# Designing a nanobody against a Rad60/SUMO-like domain

The target is a Rad60/SUMO-like domain-containing protein from Malvaceae.

Target sequence, possibly one domain of the protein: MTKIKGLSRVKEEDPIVVKVQGQTQANTLNYWMGRNTPLRFLMLDYCERTGAVFEYTRFHVDGLRISSTKTPHDLEMEDGDIIDANSNQSGG

Starting nanobody, numbered sequentially along the chain: QVQLVESGGGSVQAGGSLRLSCAASGVTSGIGRMGWFRQAPGKQREFVAAINLVTGSTYYADSVKGRFTITRDNAKNTMYLQMDSLKPEDTAVYYCNALSLTRYGIVLEYWGQGTQVTVSS

Co-folded model of the target and the binder:
Amino acid sequence: MTKIKGLSRVKEEDPIVVKVQGQTQANTLNYWMGRNTPLRFLMLDYCERTGAVFEYTRFHVDGLRISSTKTPHDLEMEDGDIIDANSNQSGG
Amino acid sequence: QVQLVESGGGSVQAGGSLRLSCAASGVTSGIGRMGWFRQAPGKQREFVAAINLVTGSTYYADSVKGRFTITRDNAKNTMYLQMDSLKPEDTAVYYCNALSLTRYGIVLEYWGQGTQVTVSS
């Protein structure tokens, strides 16, 4: 709530901060998003900004790969939770 | 993507003044809000002041209202916090914060590394 005070376009539907942690420190970004917003938007923006190829990038919460169609609500995520982003495909 | 660099921190006596600056660089076109937070030892980070860059509206925590003034330089990507009538309880690390709207409608949050303000009685 208070973190986004003064930004008139941001909805106050109980948003959370999600940190995306890449392979380098330069590729770590913090996102404010709604709990019912598909993580696809975060993943697309992350790849676009970091130069990663979306199709070759995997995202994990607590070591478990997450689908782009899931929301923070679906994954029971809390404020400050970390998504790990990795562009190297395992077993592929 | 956006880097925030604070300056202007330091030590002053109670009743004194300091002016903090935050310069934003990188891809700044989407920044819609800038502001200041502070964290004193053993406490949670707390809101100090913010300015909406679209509307110009300013917001202040009650503990600083009337003493602190947030402004922006229209010619630069720089925000200022004028801190007057400083008290020992204003002692903290002050962090610049910026919110940027992505083309997907979600918000990126950026933080500076912080600048120390110490107010001695």

Every structure here is computed, and every verdict on binding is a prediction drawn from the modeled interface, not a measurement.

1. What happens when the binder's CDR3 loop changes isoleucine 106 to tyrosine? Predicted binding is much weaker, and the starting sequence remains the working design. Ile106 nestles among the target's Tyr31, Met33, Phe41 and Leu42, a hydrophobic patch where a strand meets a helix. The variant cannot be placed reliably on the target, so its contacts are unknown, but a long, rigid ring with a polar tip may not fit here.

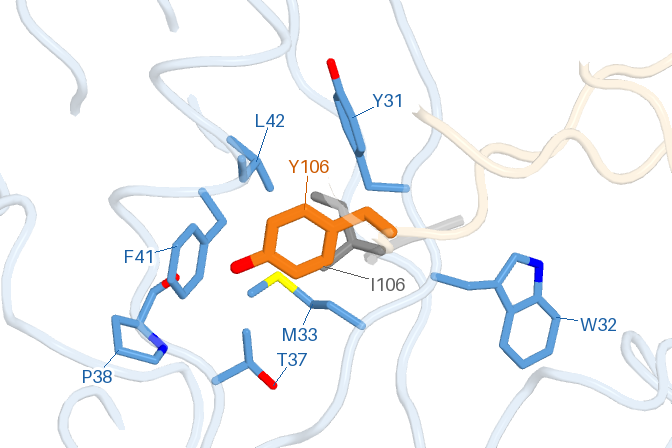
Isoleucine 106 (gray) to tyrosine (orange), overlaid on the earlier design's pose, with target residues including Tyr31, Met33, Phe41 and Leu42 in blue. Each close-up shows one of several predicted models, with close polar atoms joined by dashes; a bond that most other predictions lack is treated as absent in the text.

2. How does valine 107 to tyrosine, next along CDR3, fare? It is predicted to boost binding and joins the working design. Both residues lie against the target's Trp32 and form a backbone-to-backbone hydrogen bond with it, but tyrosine also reaches target Leu7. Meanwhile, binder Arg103 settles against target Glu48, and binder Glu109 loses its contacts with Trp32. The larger ring plausibly helps by covering more nonpolar surface.

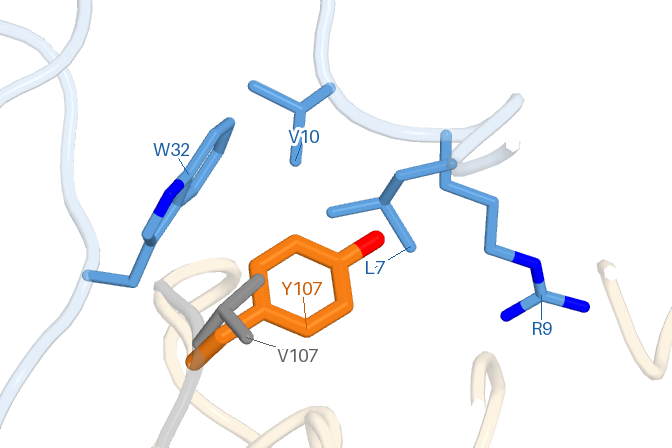
Valine 107 to tyrosine, beside the target's Leu7, Arg9, Val10 and Trp32.

3. What does threonine 102 to alanine do in CDR3? This mutation is predicted to diminish binding sharply and is dropped. Thr102 rests against Asp45 on the target's helix, which alanine only grazes. The binder's Tyr104 also loses its packing against target Leu44 and Asp45, while binder Arg103 shifts its packing from Glu48 to Asp45. A new contact between binder Phe37 and target Ile4 does not compensate. Threonine may help seat this whole stretch of loop.

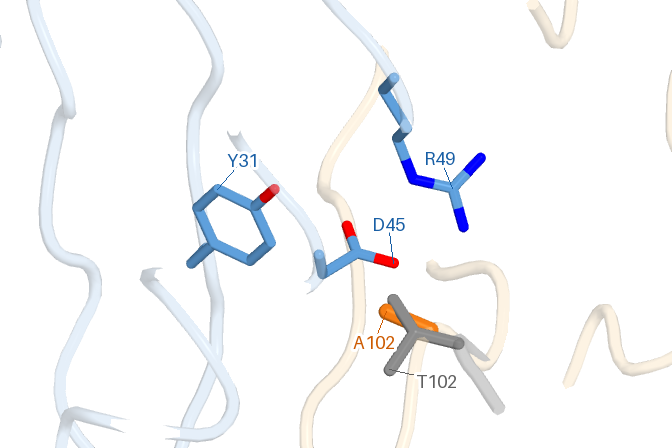
Threonine 102 to alanine, with the target's Tyr31, Asp45 and Arg49.

4. What follows from combining valine 54 to alanine in CDR2 with leucine 99 to lysine and tyrosine 104 to glutamate in CDR3? Predicted binding is far weaker, so none is kept. In the working design, Val54 only brushes target Ser8, but Leu99 meets target Leu7 and Trp32, and Tyr104 lies along target Phe41, Leu44 and Asp45. No dependable pose emerges for the variant. Placing charges against nonpolar groups, and glutamate near Asp45, could be costly, though the effects cannot be separated.

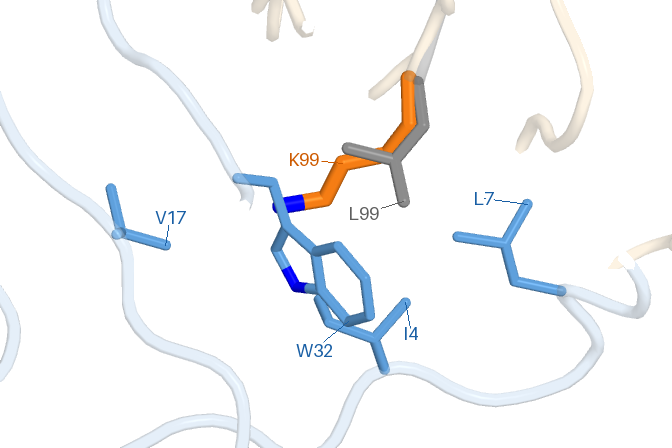
Leucine 99 to lysine, overlaid on the earlier pose near the target's Ile4, Leu7, Val17 and Trp32.

5. What is the effect of asparagine 52 to aspartate in CDR2? Predicted binding is stronger, and the mutation is carried forward. Asn52 touches the target's Gly6 and hydrogen-bonds to its backbone, whereas Asp52 merely skims target Leu7. These local contacts do not explain the gain. The binder's pose shifts, so the benefit may lie in how the rest of the interface settles.

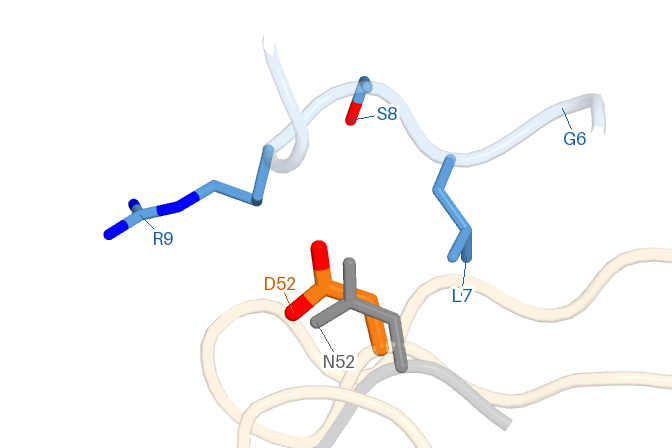
Asparagine 52 to aspartate, alongside the target's Gly6, Leu7, Ser8 and Arg9.

6. How does the binder respond to isoleucine 106 to tryptophan? The change is predicted to diminish binding greatly, and isoleucine stays. Its packing against the target's Tyr31, Met33, Phe41 and Leu42 gives way to a complex with no trustworthy arrangement. Tryptophan is largely nonpolar, so hydrophobicity alone seems insufficient. As with tyrosine, the ring is probably too bulky.

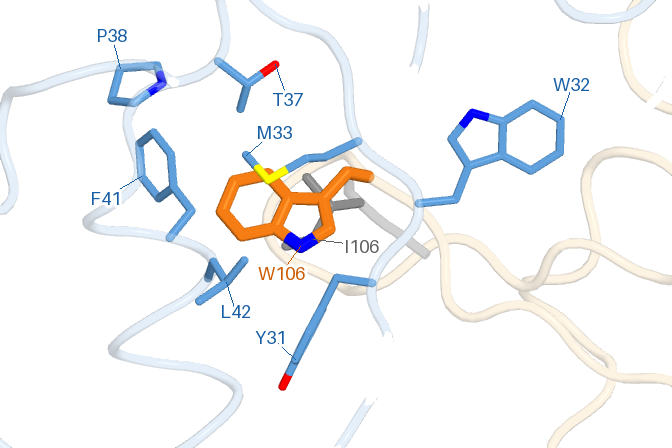
Isoleucine 106 to tryptophan, among the target's Tyr31, Met33, Phe41 and Leu42.

7. What comes of tyrosine 107 to leucine? Predicted binding is weaker, so the working design keeps tyrosine. In the current pose, Tyr107 sits against the target's Val10 and Trp32. Leucine retains these partners and the backbone hydrogen bond to Trp32, so no lost contact accounts for the result. Since tyrosine also outperforms valine, a broad aromatic face may cover this surface better than a branched aliphatic group.

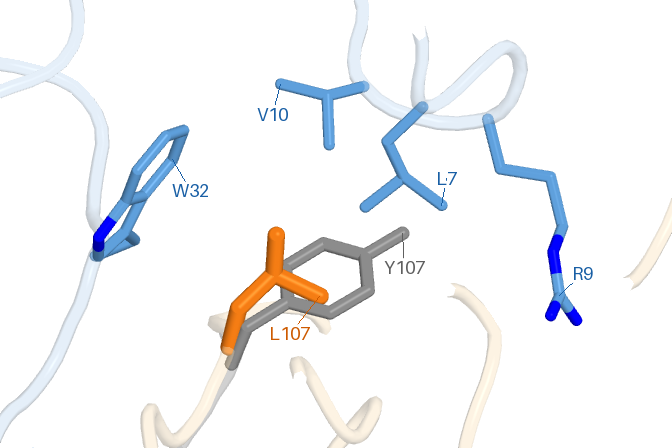
Tyrosine 107 to leucine, with the target's Leu7, Arg9, Val10 and Trp32.

8. Does tyrosine 59 to leucine in CDR2 alter the prediction? Predicted binding is about the same, and the variant is not adopted. Tyr59 has no lasting contact with the target at this stage. Leu59 just grazes target Ile4, which binder Ala50 now also meets. Position 59 appears peripheral, which would explain its tolerance.

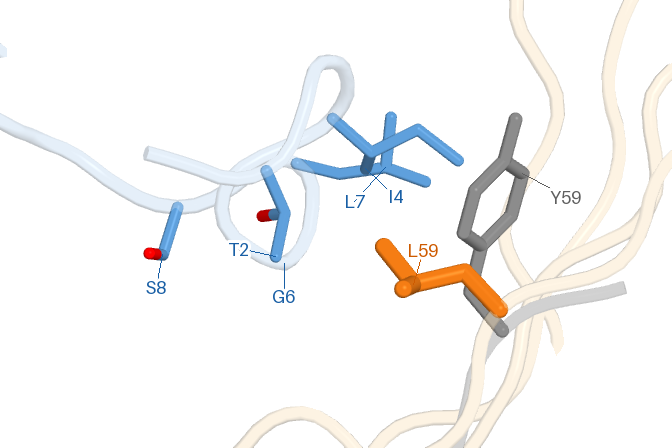
Tyrosine 59 to leucine, near the target's Ile4, Gly6 and Leu7.

9. What happens when CDR3 takes arginine 103 to serine, isoleucine 106 to valine and glutamate 109 to lysine together? The set is predicted to diminish binding and is left behind. Ser103 gives up arginine's salt bridge to target Glu48, and Val106 still meets target Tyr31, Met33 and Phe41 but misses Leu42. Lys109 preserves the backbone hydrogen bond to target Asn30 and adds contact with Trp32. The pose shifts, and binder Tyr59 meets target Ile4. The lost charge pair and incomplete filling are plausible causes, but neither is isolated.

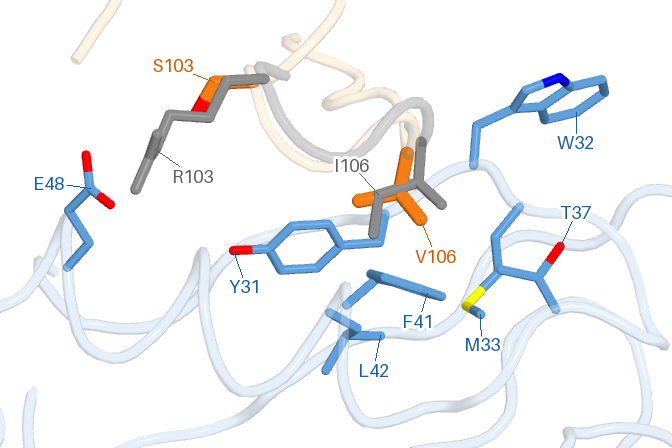
Isoleucine 106 to valine and arginine 103 to serine, with target residues including Tyr31, Met33, Phe41, Leu42 and Glu48.

10. How does tyrosine 104 to leucine turn out? Predicted binding is much weaker, and Tyr104 is retained. Tyrosine spans Phe41, Leu44 and Asp45 on the target's helix and, in the working design, hydrogen-bonds to Glu48. In a shifted pose, leucine still touches Leu44 and Asp45 but loses Phe41 and the hydrogen bond. It probably lacks the reach and flat shape that suit this face of the helix.

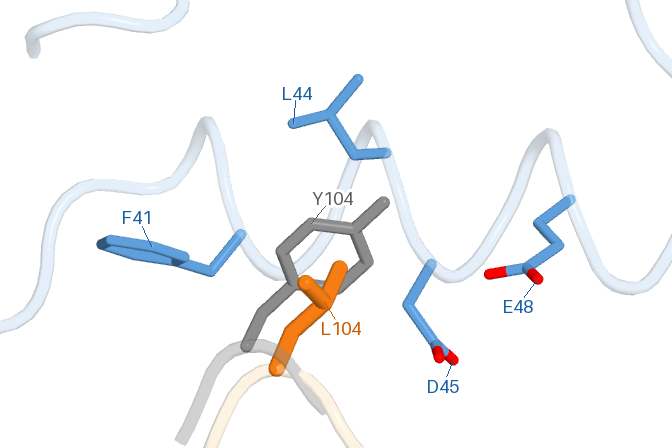
Tyrosine 104 to leucine, beside the target's Phe41, Leu44, Asp45 and Glu48.

11. What about valine 54 to tryptophan in CDR2, with tyrosine 107 to valine and leucine 108 to aspartate in CDR3? Together they are predicted to diminish binding severely and are discarded. In the working design, Val54 has no stable partner, Tyr107 covers target Val10 and Trp32, and Leu108 tucks against target Leu29, Tyr31 and Arg49. The variant's placement is too uncertain to read. Valine undoes an earlier gain, and aspartate may be costly to bury despite the nearby arginine, but no single mutation can be blamed.

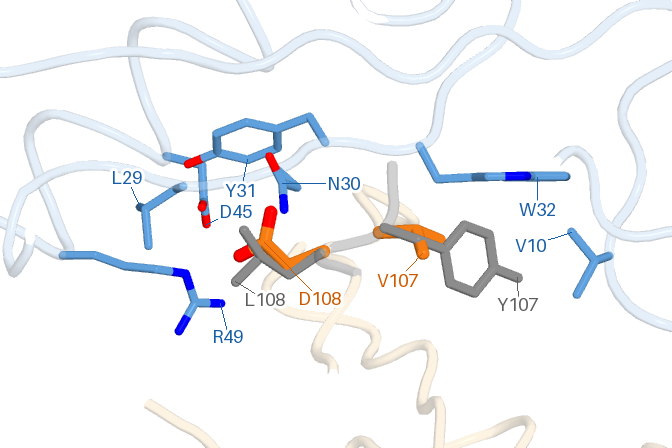
Tyrosine 107 to valine and leucine 108 to aspartate, overlaid on the earlier pose with the target's Val10, Leu29, Tyr31, Trp32 and Arg49.

12. Where do alanine 50 to phenylalanine and aspartate 52 to alanine in CDR2, plus tyrosine 104 to phenylalanine, lead? Predicted binding is essentially unchanged, and the working design stands. The pose shifts, Phe50 trades a glancing contact with target Leu7 for similar ones with Lys3 and Ile4, and Ala52 has no regular partner. Phe104 loses the hydrogen bond to target Glu48 but still covers Phe41, Leu44 and Asp45. The ring seems to matter more than the hydroxyl, although the other mutations could mask a cost.

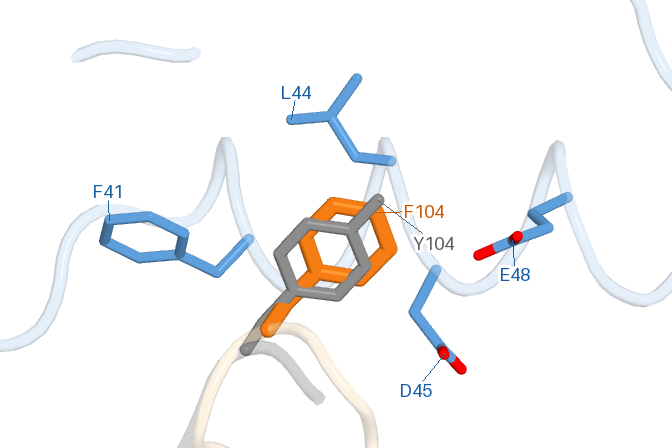
Tyrosine 104 to phenylalanine, with the target's Phe41, Leu44, Asp45 and Glu48.

13. What results from tyrosine 59 to isoleucine, leucine 99 to asparagine and tyrosine 104 to histidine? This variant's predicted binding is far weaker, so it is set aside. Position 59 still makes no consistent contact. Asn99 loses leucine's packing against target Trp32 and only brushes Leu7, which binder Ala50 meets in the shifted pose. His104 keeps all of tyrosine's partners, including the hydrogen bond to target Glu48. Lost nonpolar contact at 99, a smaller and more polar ring at 104, or both may be responsible.

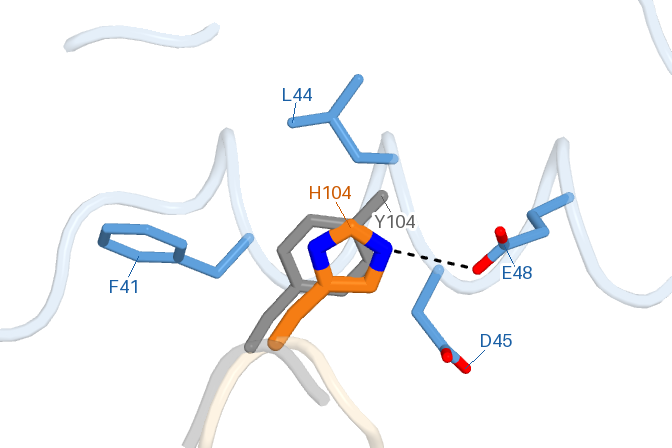
Tyrosine 104 to histidine, near the target's Phe41, Leu44, Asp45 and Glu48.

14. What does isoleucine 106 to arginine bring? It is predicted to diminish binding steeply and is not kept. Isoleucine fits among the target's Tyr31, Met33, Phe41 and Leu42, while the arginine variant finds no convincing bound position. A long, charged side chain would presumably crowd this patch and pay a penalty for leaving water.

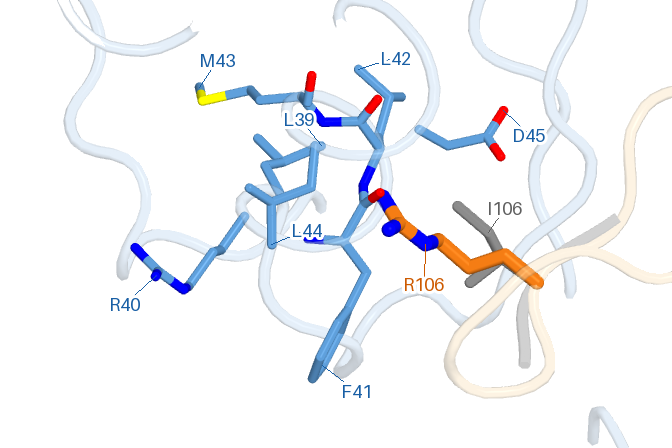
Isoleucine 106 to arginine, overlaid on the earlier pose beside target residues Leu39 through Asp45.

15. How do glycine 30 to serine and glycine 32 to arginine in CDR1 fare alongside serine 100 to alanine in CDR3? Predicted binding is stronger, and all three enter the working design. None of the original residues touches the target consistently, and among the replacements only Arg32 so much as grazes it, at Leu7. Direct contacts therefore offer little explanation. The pose shifts, and replacing flexible glycines may favor a useful loop shape, but the gain belongs to the set.

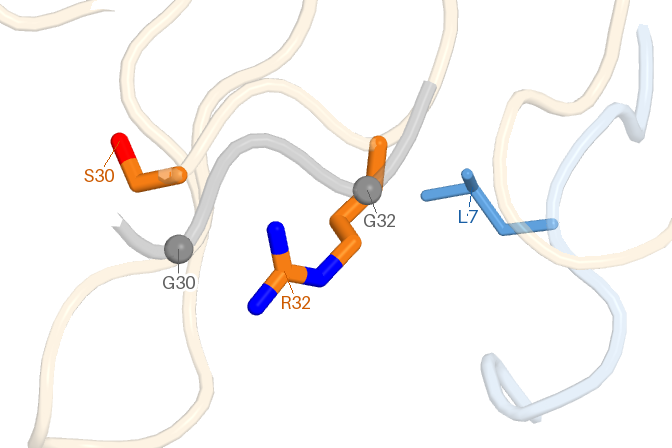
Glycine 32 to arginine and glycine 30 to serine, with the target's Leu7.

16. What is the effect of isoleucine 106 to aspartate? Predicted binding is much weaker, leaving the working design as it is. The variant cannot be positioned with any certainty. Aspartate is small enough that crowding is unlikely, so the probable cost is putting a charge where isoleucine meets the target's hydrophobic Tyr31, Met33, Phe41 and Leu42.

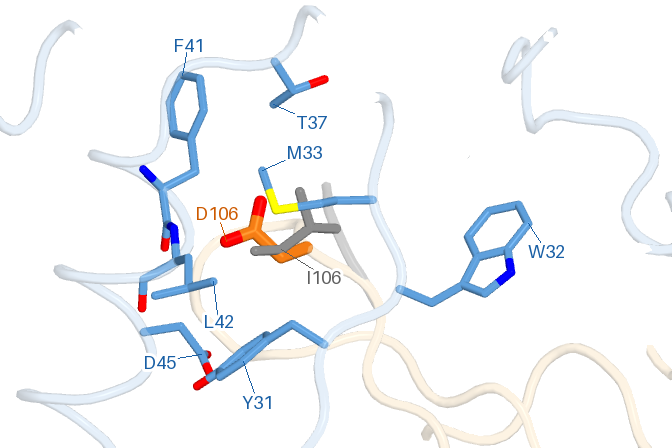
Isoleucine 106 to aspartate, overlaid on the earlier pose with the target's Tyr31, Met33, Phe41, Leu42 and Asp45.

The best design overall is variant 15, whose predicted binding is much stronger than the starting nanobody's and whose interface is modeled with confidence. It carries glycine 30 to serine, glycine 32 to arginine, asparagine 52 to aspartate, serine 100 to alanine and valine 107 to tyrosine.

Final sequence: QVQLVESGGGSVQAGGSLRLSCAASGVTSSIRRMGWFRQAPGKQREFVAAIDLVTGSTYYADSVKGRFTITRDNAKNTMYLQMDSLKPEDTAVYYCNALALTRYGIYLEYWGQGTQVTVSS

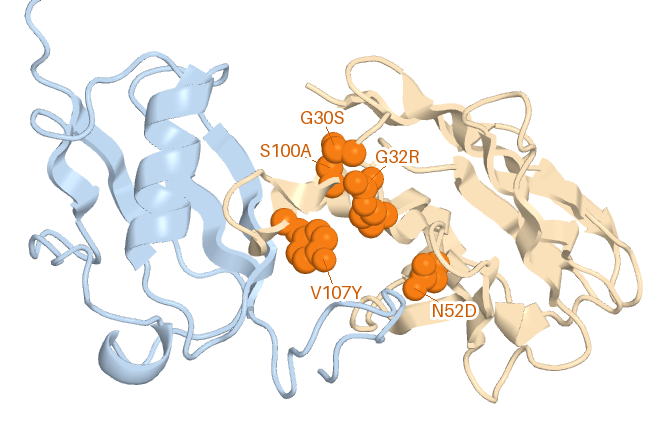
The final complex, with the target in pale blue, the binder in pale orange and side chains that differ from the start as orange spheres.

Against this target, the predictions favor a binder whose CDR3 carries the interface. At its center, position 106 calls for a compact hydrophobic side chain, with isoleucine the best of those tried against target Tyr31, Met33, Phe41 and Leu42. Along the target's helix, the favored binder has Thr102 against Asp45 and tyrosine, or perhaps phenylalanine, at 104. Along the strand, it has an aromatic Tyr107 over target Val10 and Trp32, with backbone hydrogen bonds from positions 107 and 109.

The binder's nonpolar Leu99 and Leu108 and its Arg103 salt bridge to target Glu48 also look worth keeping, though they change only in combinations. CDR1 and CDR2 appear to offer more room for variation. The predictions argue against bulky rings or charges at 106, alanine at 102, leucine at 104 or 107, and probably polar side chains at 99 and 108.